# Nanobody swaps against GTP pyrophosphokinase

Target, GTP pyrophosphokinase from Eubacteriales: MLEKAIEIAVEAHRGQIDKAGKEYILHPMRVMLRGRNDTEMIVGILHDVVEDTPITIDMLRLEGFSEDILTAIECVTKRRGESYGTFIDRVLTNPLATQVKLYDMEDNMNRDRIPYPTPKDEARFRKYEKYHKVILQQLKEYQKAGLI

Starting nanobody, numbered sequentially along its chain: QVQLQESGGGLVQPGGSLRLSCAASGFTSSIKVYGWFRQAPGKEREFVAASFARISLTNYADSVKGRFTISTDNAKNTVYLQMNSLNSGDTAVYYCAADVTPSKVMDTEEAFDYWGQGTQVTVSS

All structures and binding effects here are model predictions, and experiments might show something different.

## 1. K32L

Q: The starting nanobody is the first template. What does the swap K32L in its CDR1 do?

A: Predicted affinity increases, and the mutant becomes the template. Lysine hydrogen-bonds to the backbone of target A12 and R14, whereas leucine rests against R14. The gain comes even though binder I31 loses its backbone hydrogen bond to R14 and binder R54 stops packing there. An uncharged, nonpolar side chain may suit the arginine's hydrocarbon stem better than a polar one.

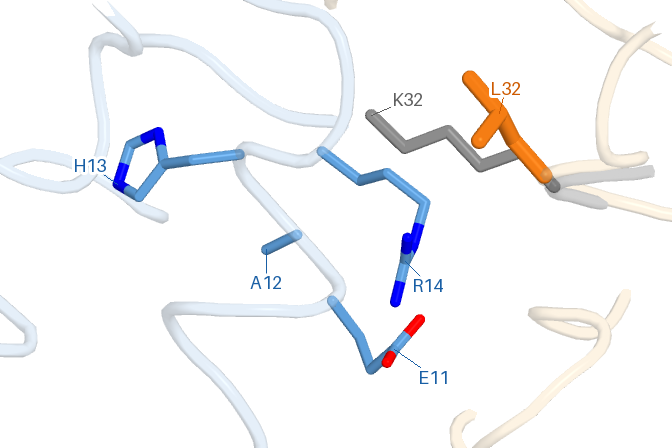
K32L, with the old side chain gray, the new one orange, and target E11, A12, H13 and R14 blue. Here and below, any dashes link polar atoms that lie close in one sampled model; the text counts only contacts that most of the models share.

## 2. R54E+N59E+S103W

Q: How does the template respond to R54E+N59E+S103W?

A: Predicted affinity decreases sharply, so the swaps are dropped. In the template's CDR2, R54 lies against target E11, near the like charge of target R14, and N59 meets target M59. In CDR3, S103 grazes target D52, T53 and P54. The mutant cannot be placed reliably. New acids on an acidic surface or tryptophan's bulk could be responsible, but their effects are not separated.

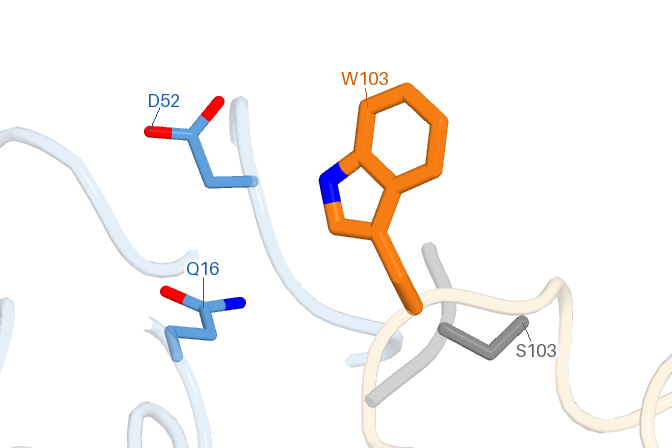
S103W overlaid on the template's pose, with target Q16 and D52.

## 3. S103G

Q: What happens with S103G alone?

A: The predicted effect is strongly negative, and the template stays. Serine only brushes target D52, T53 and P54, yet the glycine mutant has no dependable binding arrangement. Such light contacts do not explain so large a loss.

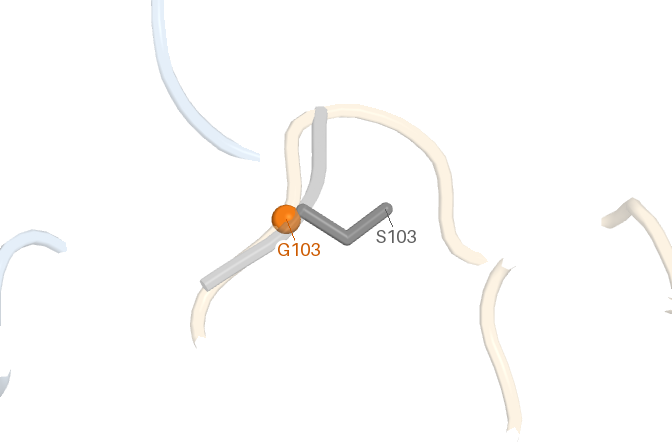
S103G, with no target residue near enough to draw.

## 4. R54Q+K104Q+V105I

Q: What follows from R54Q+K104Q+V105I?

A: Predicted affinity decreases greatly, and none of the swaps is kept. Binder R54 normally sits against target E11 and binder K104 against target D52, while binder V105 skims target P54. The mutant's placement is uncertain. Removing positive charges beside acidic residues may cost attraction, though no single swap can be blamed.

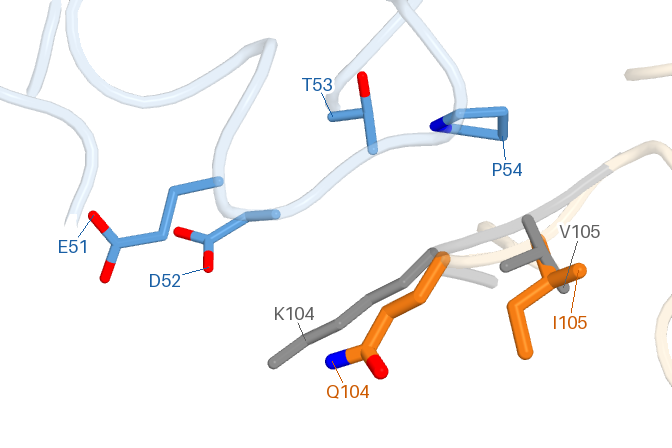
K104Q+V105I overlaid on the template's pose, with target E51, D52, T53 and P54.

## 5. D99Q

Q: How does D99Q in CDR3 fare?

A: Its predicted effect is positive, and it joins K32L in the template. Neither side chain makes a lasting contact with the target, so contacts offer no explanation. Shedding a negative charge might help against an acidic site, or might alter the loop's shape.

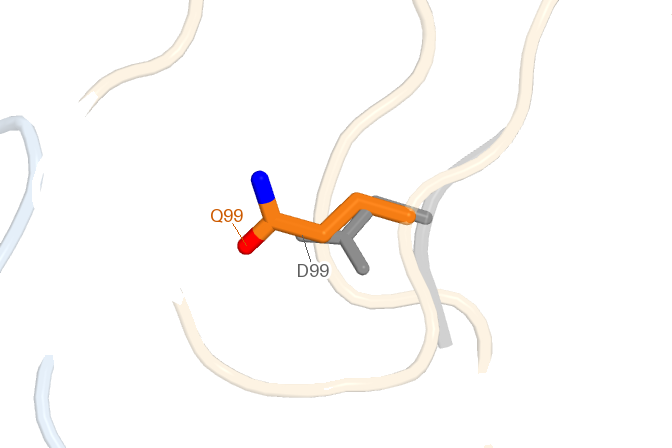
D99Q, with no target residue within drawing range.

## 6. V33L+S103G+V105T

Q: What does V33L+S103G+V105T do?

A: Predicted affinity increases, and all three swaps carry forward. Binder L33 just reaches target P54, where valine has no steady contact. Binder G103 still grazes target D52, T53 and P54, and binder T105 skims P54 as valine does. These small differences single out no cause. S103G, very unfavorable alone on an earlier template, is accommodated here, suggesting that its effect depends on the surrounding sequence.

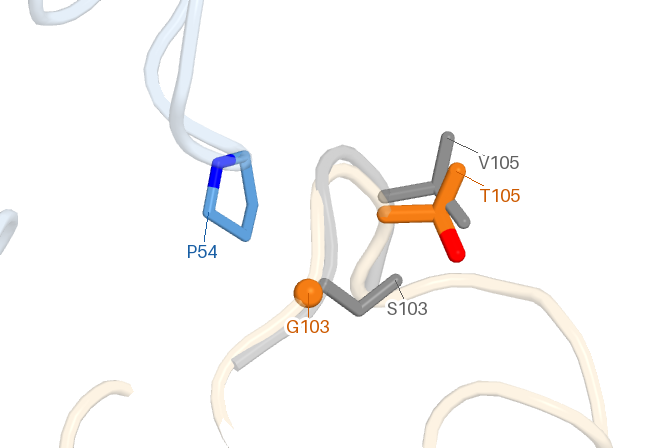
S103G+V105T beside target P54.

## 7. V100I

Q: What comes of V100I in CDR3?

A: Predicted affinity is essentially unchanged, so the template keeps valine. Neither residue consistently touches the target, and the extra carbon probably has nothing there to engage.

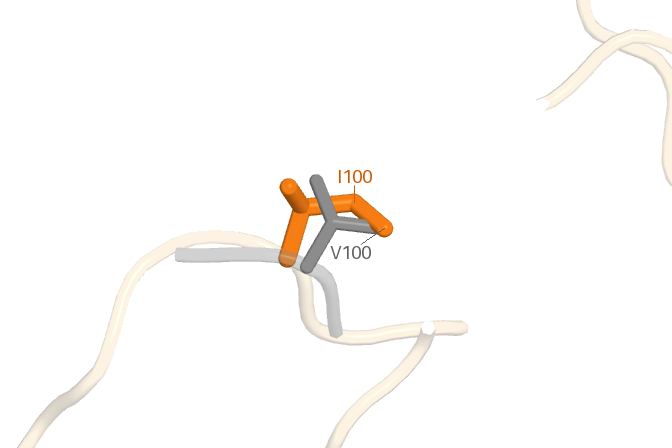
V100I, with no target residue close enough to show.

## 8. L57K

Q: How does L57K in CDR2 affect the design?

A: The predicted effect is strongly negative, and leucine stays. It nestles against target I8, I55 and E63, whereas the lysine mutant finds no reliable placement. Although lysine could in principle pair with E63, putting its charge beside the isoleucines is probably costly.

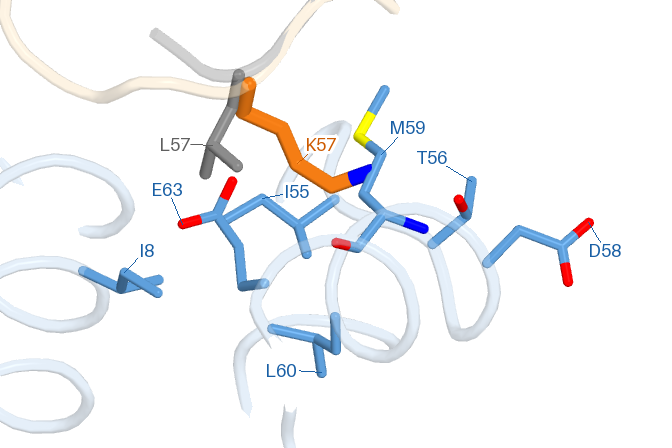
L57K overlaid on the template's pose, with target residues including I8, I55, M59 and E63.

## 9. I55Y

Q: What is the result of I55Y in the binder's CDR2?

A: Predicted affinity decreases steeply, and the swap is discarded. The binder's isoleucine lies along a target helix at E7, I8 and E11. With tyrosine, the modelled complex is uncertain. A long, rigid aromatic side chain may not fit where a compact, branched one does.

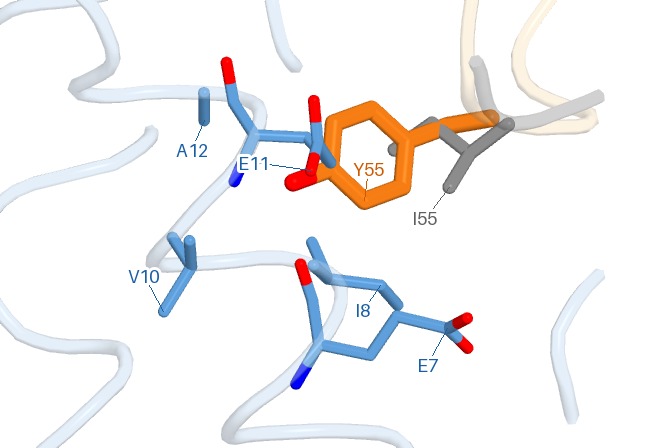
I55Y overlaid on the template's pose, with target E7, I8, V10, E11 and A12.

## 10. G103P

Q: What does G103P do in CDR3?

A: It has a large negative predicted effect, so glycine remains. Proline presses against target P54, replacing glycine's light touch on D52, T53 and P54. Meanwhile, binder N59 loses its packing on target M59, as does binder K104 on target D52. Proline's constrained backbone may reshape the loop, gaining a local contact at the expense of others.

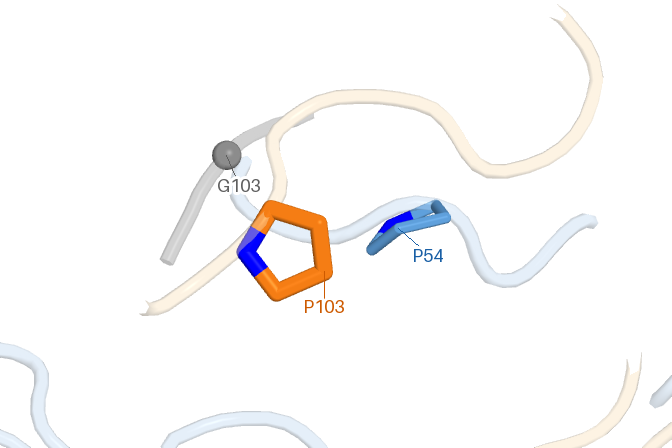
G103P beside target P54.

## 11. L57Y

Q: How does the mutant L57Y compare with the template?

A: Predicted affinity decreases sharply, leaving the template as it is. Leucine's fit against target I8, I55 and E63 gives way to a complex too uncertain to interpret. Together with L57K, this suggests that the patch prefers a moderately sized, nonpolar side chain.

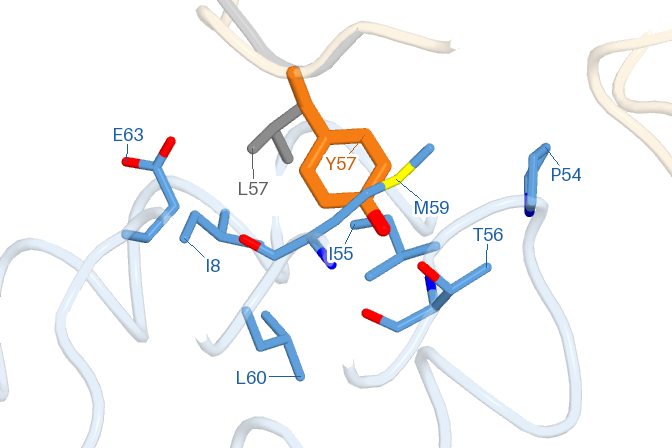
L57Y overlaid on the template's pose, with target residues including I8, I55, M59 and E63.

## 12. P102E

Q: What happens with P102E in CDR3?

A: The predicted effect is heavily negative, and proline is retained. Proline covers target G15 and Q16, while glutamate packs only against Q16, and binder K104 loses its contact with target D52. The loop may need proline's rigidity here, or the added charge may be unwelcome near the target's acids.

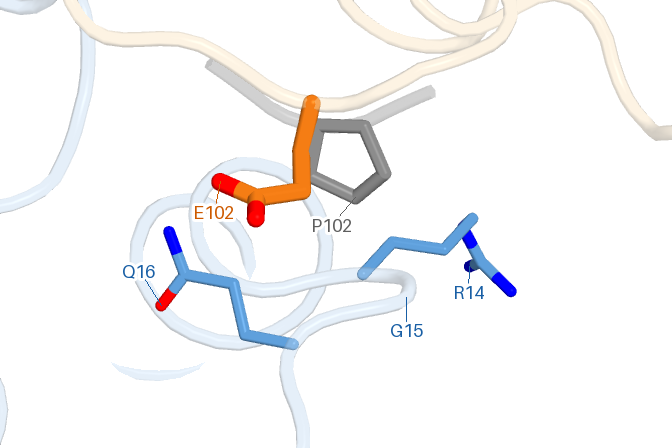
P102E with target R14, G15 and Q16.

## 13. F52Y+S56L+L57Y

Q: How does F52Y+S56L+L57Y, all in CDR2, fare?

A: Predicted affinity decreases greatly, and the template stands. Binder Y57 keeps leucine's partners, adds target M59 and hydrogen-bonds to target E63. However, binder Y52 holds only target I55, losing phenylalanine's contact with P54, and binder L56 loses serine's faint touch on E63. Binder I55 also comes off target E7, and binder N59 off target M59. The gains at position 57 apparently fail to offset these losses, although each swap's share is unknown.

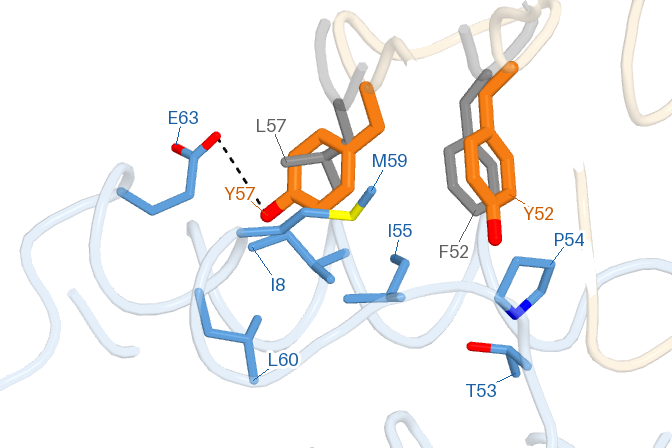
F52Y+L57Y with target residues including I8, P54, I55, M59 and E63.

## 14. F52W+L57F+P102S

Q: What is the effect of F52W+L57F+P102S?

A: The predicted effect is strongly negative, and nothing carries forward. In the template, F52 meets target P54 and I55, L57 meets target I8, I55 and E63, and P102 meets target G15 and Q16. No trustworthy arrangement emerges for the mutant. Larger rings might crowd the interface and serine might loosen CDR3, but these possibilities cannot be told apart.

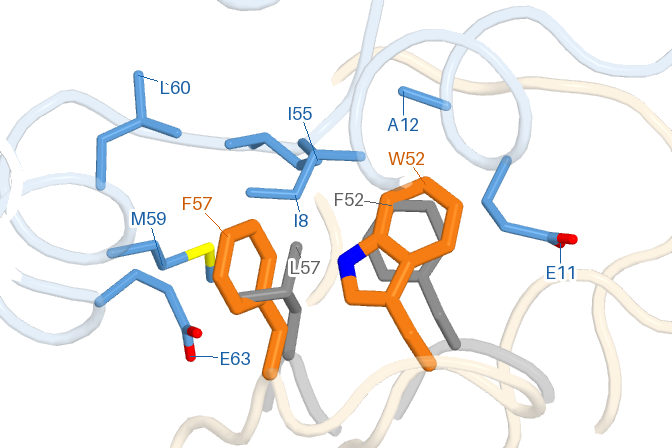
F52W+L57F overlaid on the template's pose, with target residues including I8, E11, I55 and E63.

## 15. L32Q

Q: What does L32Q do in CDR1?

A: Predicted affinity decreases, so leucine stays. Glutamine trades packing against target R14 for a hydrogen bond to the backbone of target E11, and binder P102 loses contact with target Q16. Both lysine and glutamine bond to the target backbone from this position, yet both trail leucine, suggesting that nonpolar packing is worth more here.

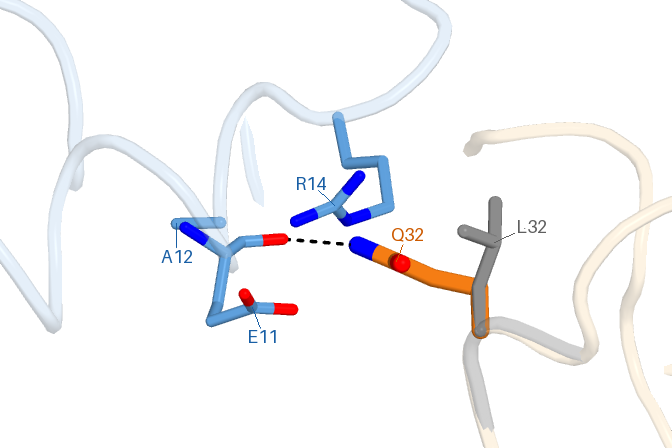
L32Q with target E11, A12 and R14.

## The best design

The best design comes from mutant 6 and carries K32L+V33L+D99Q+S103G+V105T. Its predicted affinity is far higher than the starting nanobody's, and its interface is modelled with confidence.

Final sequence: QVQLQESGGGLVQPGGSLRLSCAASGFTSSILLYGWFRQAPGKEREFVAASFARISLTNYADSVKGRFTISTDNAKNTVYLQMNSLNSGDTAVYYCAAQVTPGKTMDTEEAFDYWGQGTQVTVSS

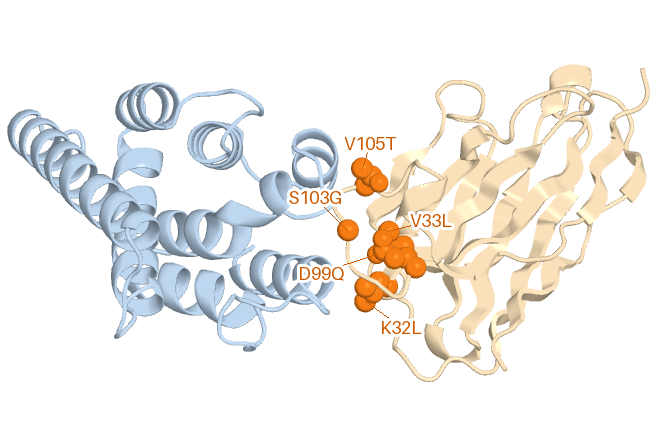
The whole final complex, with the target pale blue, the binder pale orange, and side chains that differ from the start as orange spheres.

## What this target wants from a binder

The predictions favor a nonpolar core in CDR2: binder F52 on target P54 and I55, binder I55 on target E7, I8 and E11, and binder L57 on target I8, I55 and E63. They also favor leucine at binder position 32, against target R14, and proline at 102, against target G15 and Q16.

Around these, binder R54 meets target E11 and R14, and binder K104 meets target D52. Their positive charges appear worth keeping, though they are changed only in combinations. Binder N59 rests on target M59, and binder M106 on target P54 and M59, but no mutant isolates what either position needs. At the margins, the predictions favor binder Q99 over aspartate, and L33, G103 and T105 as a set.

On the binder, the predictions argue against lysine or tyrosine at 57, tyrosine at 55, glutamate at 102, proline at 103, and lysine or glutamine at 32. Overall, they favor preserving the existing fit over adding bulk or a hydrogen bond that costs contacts elsewhere.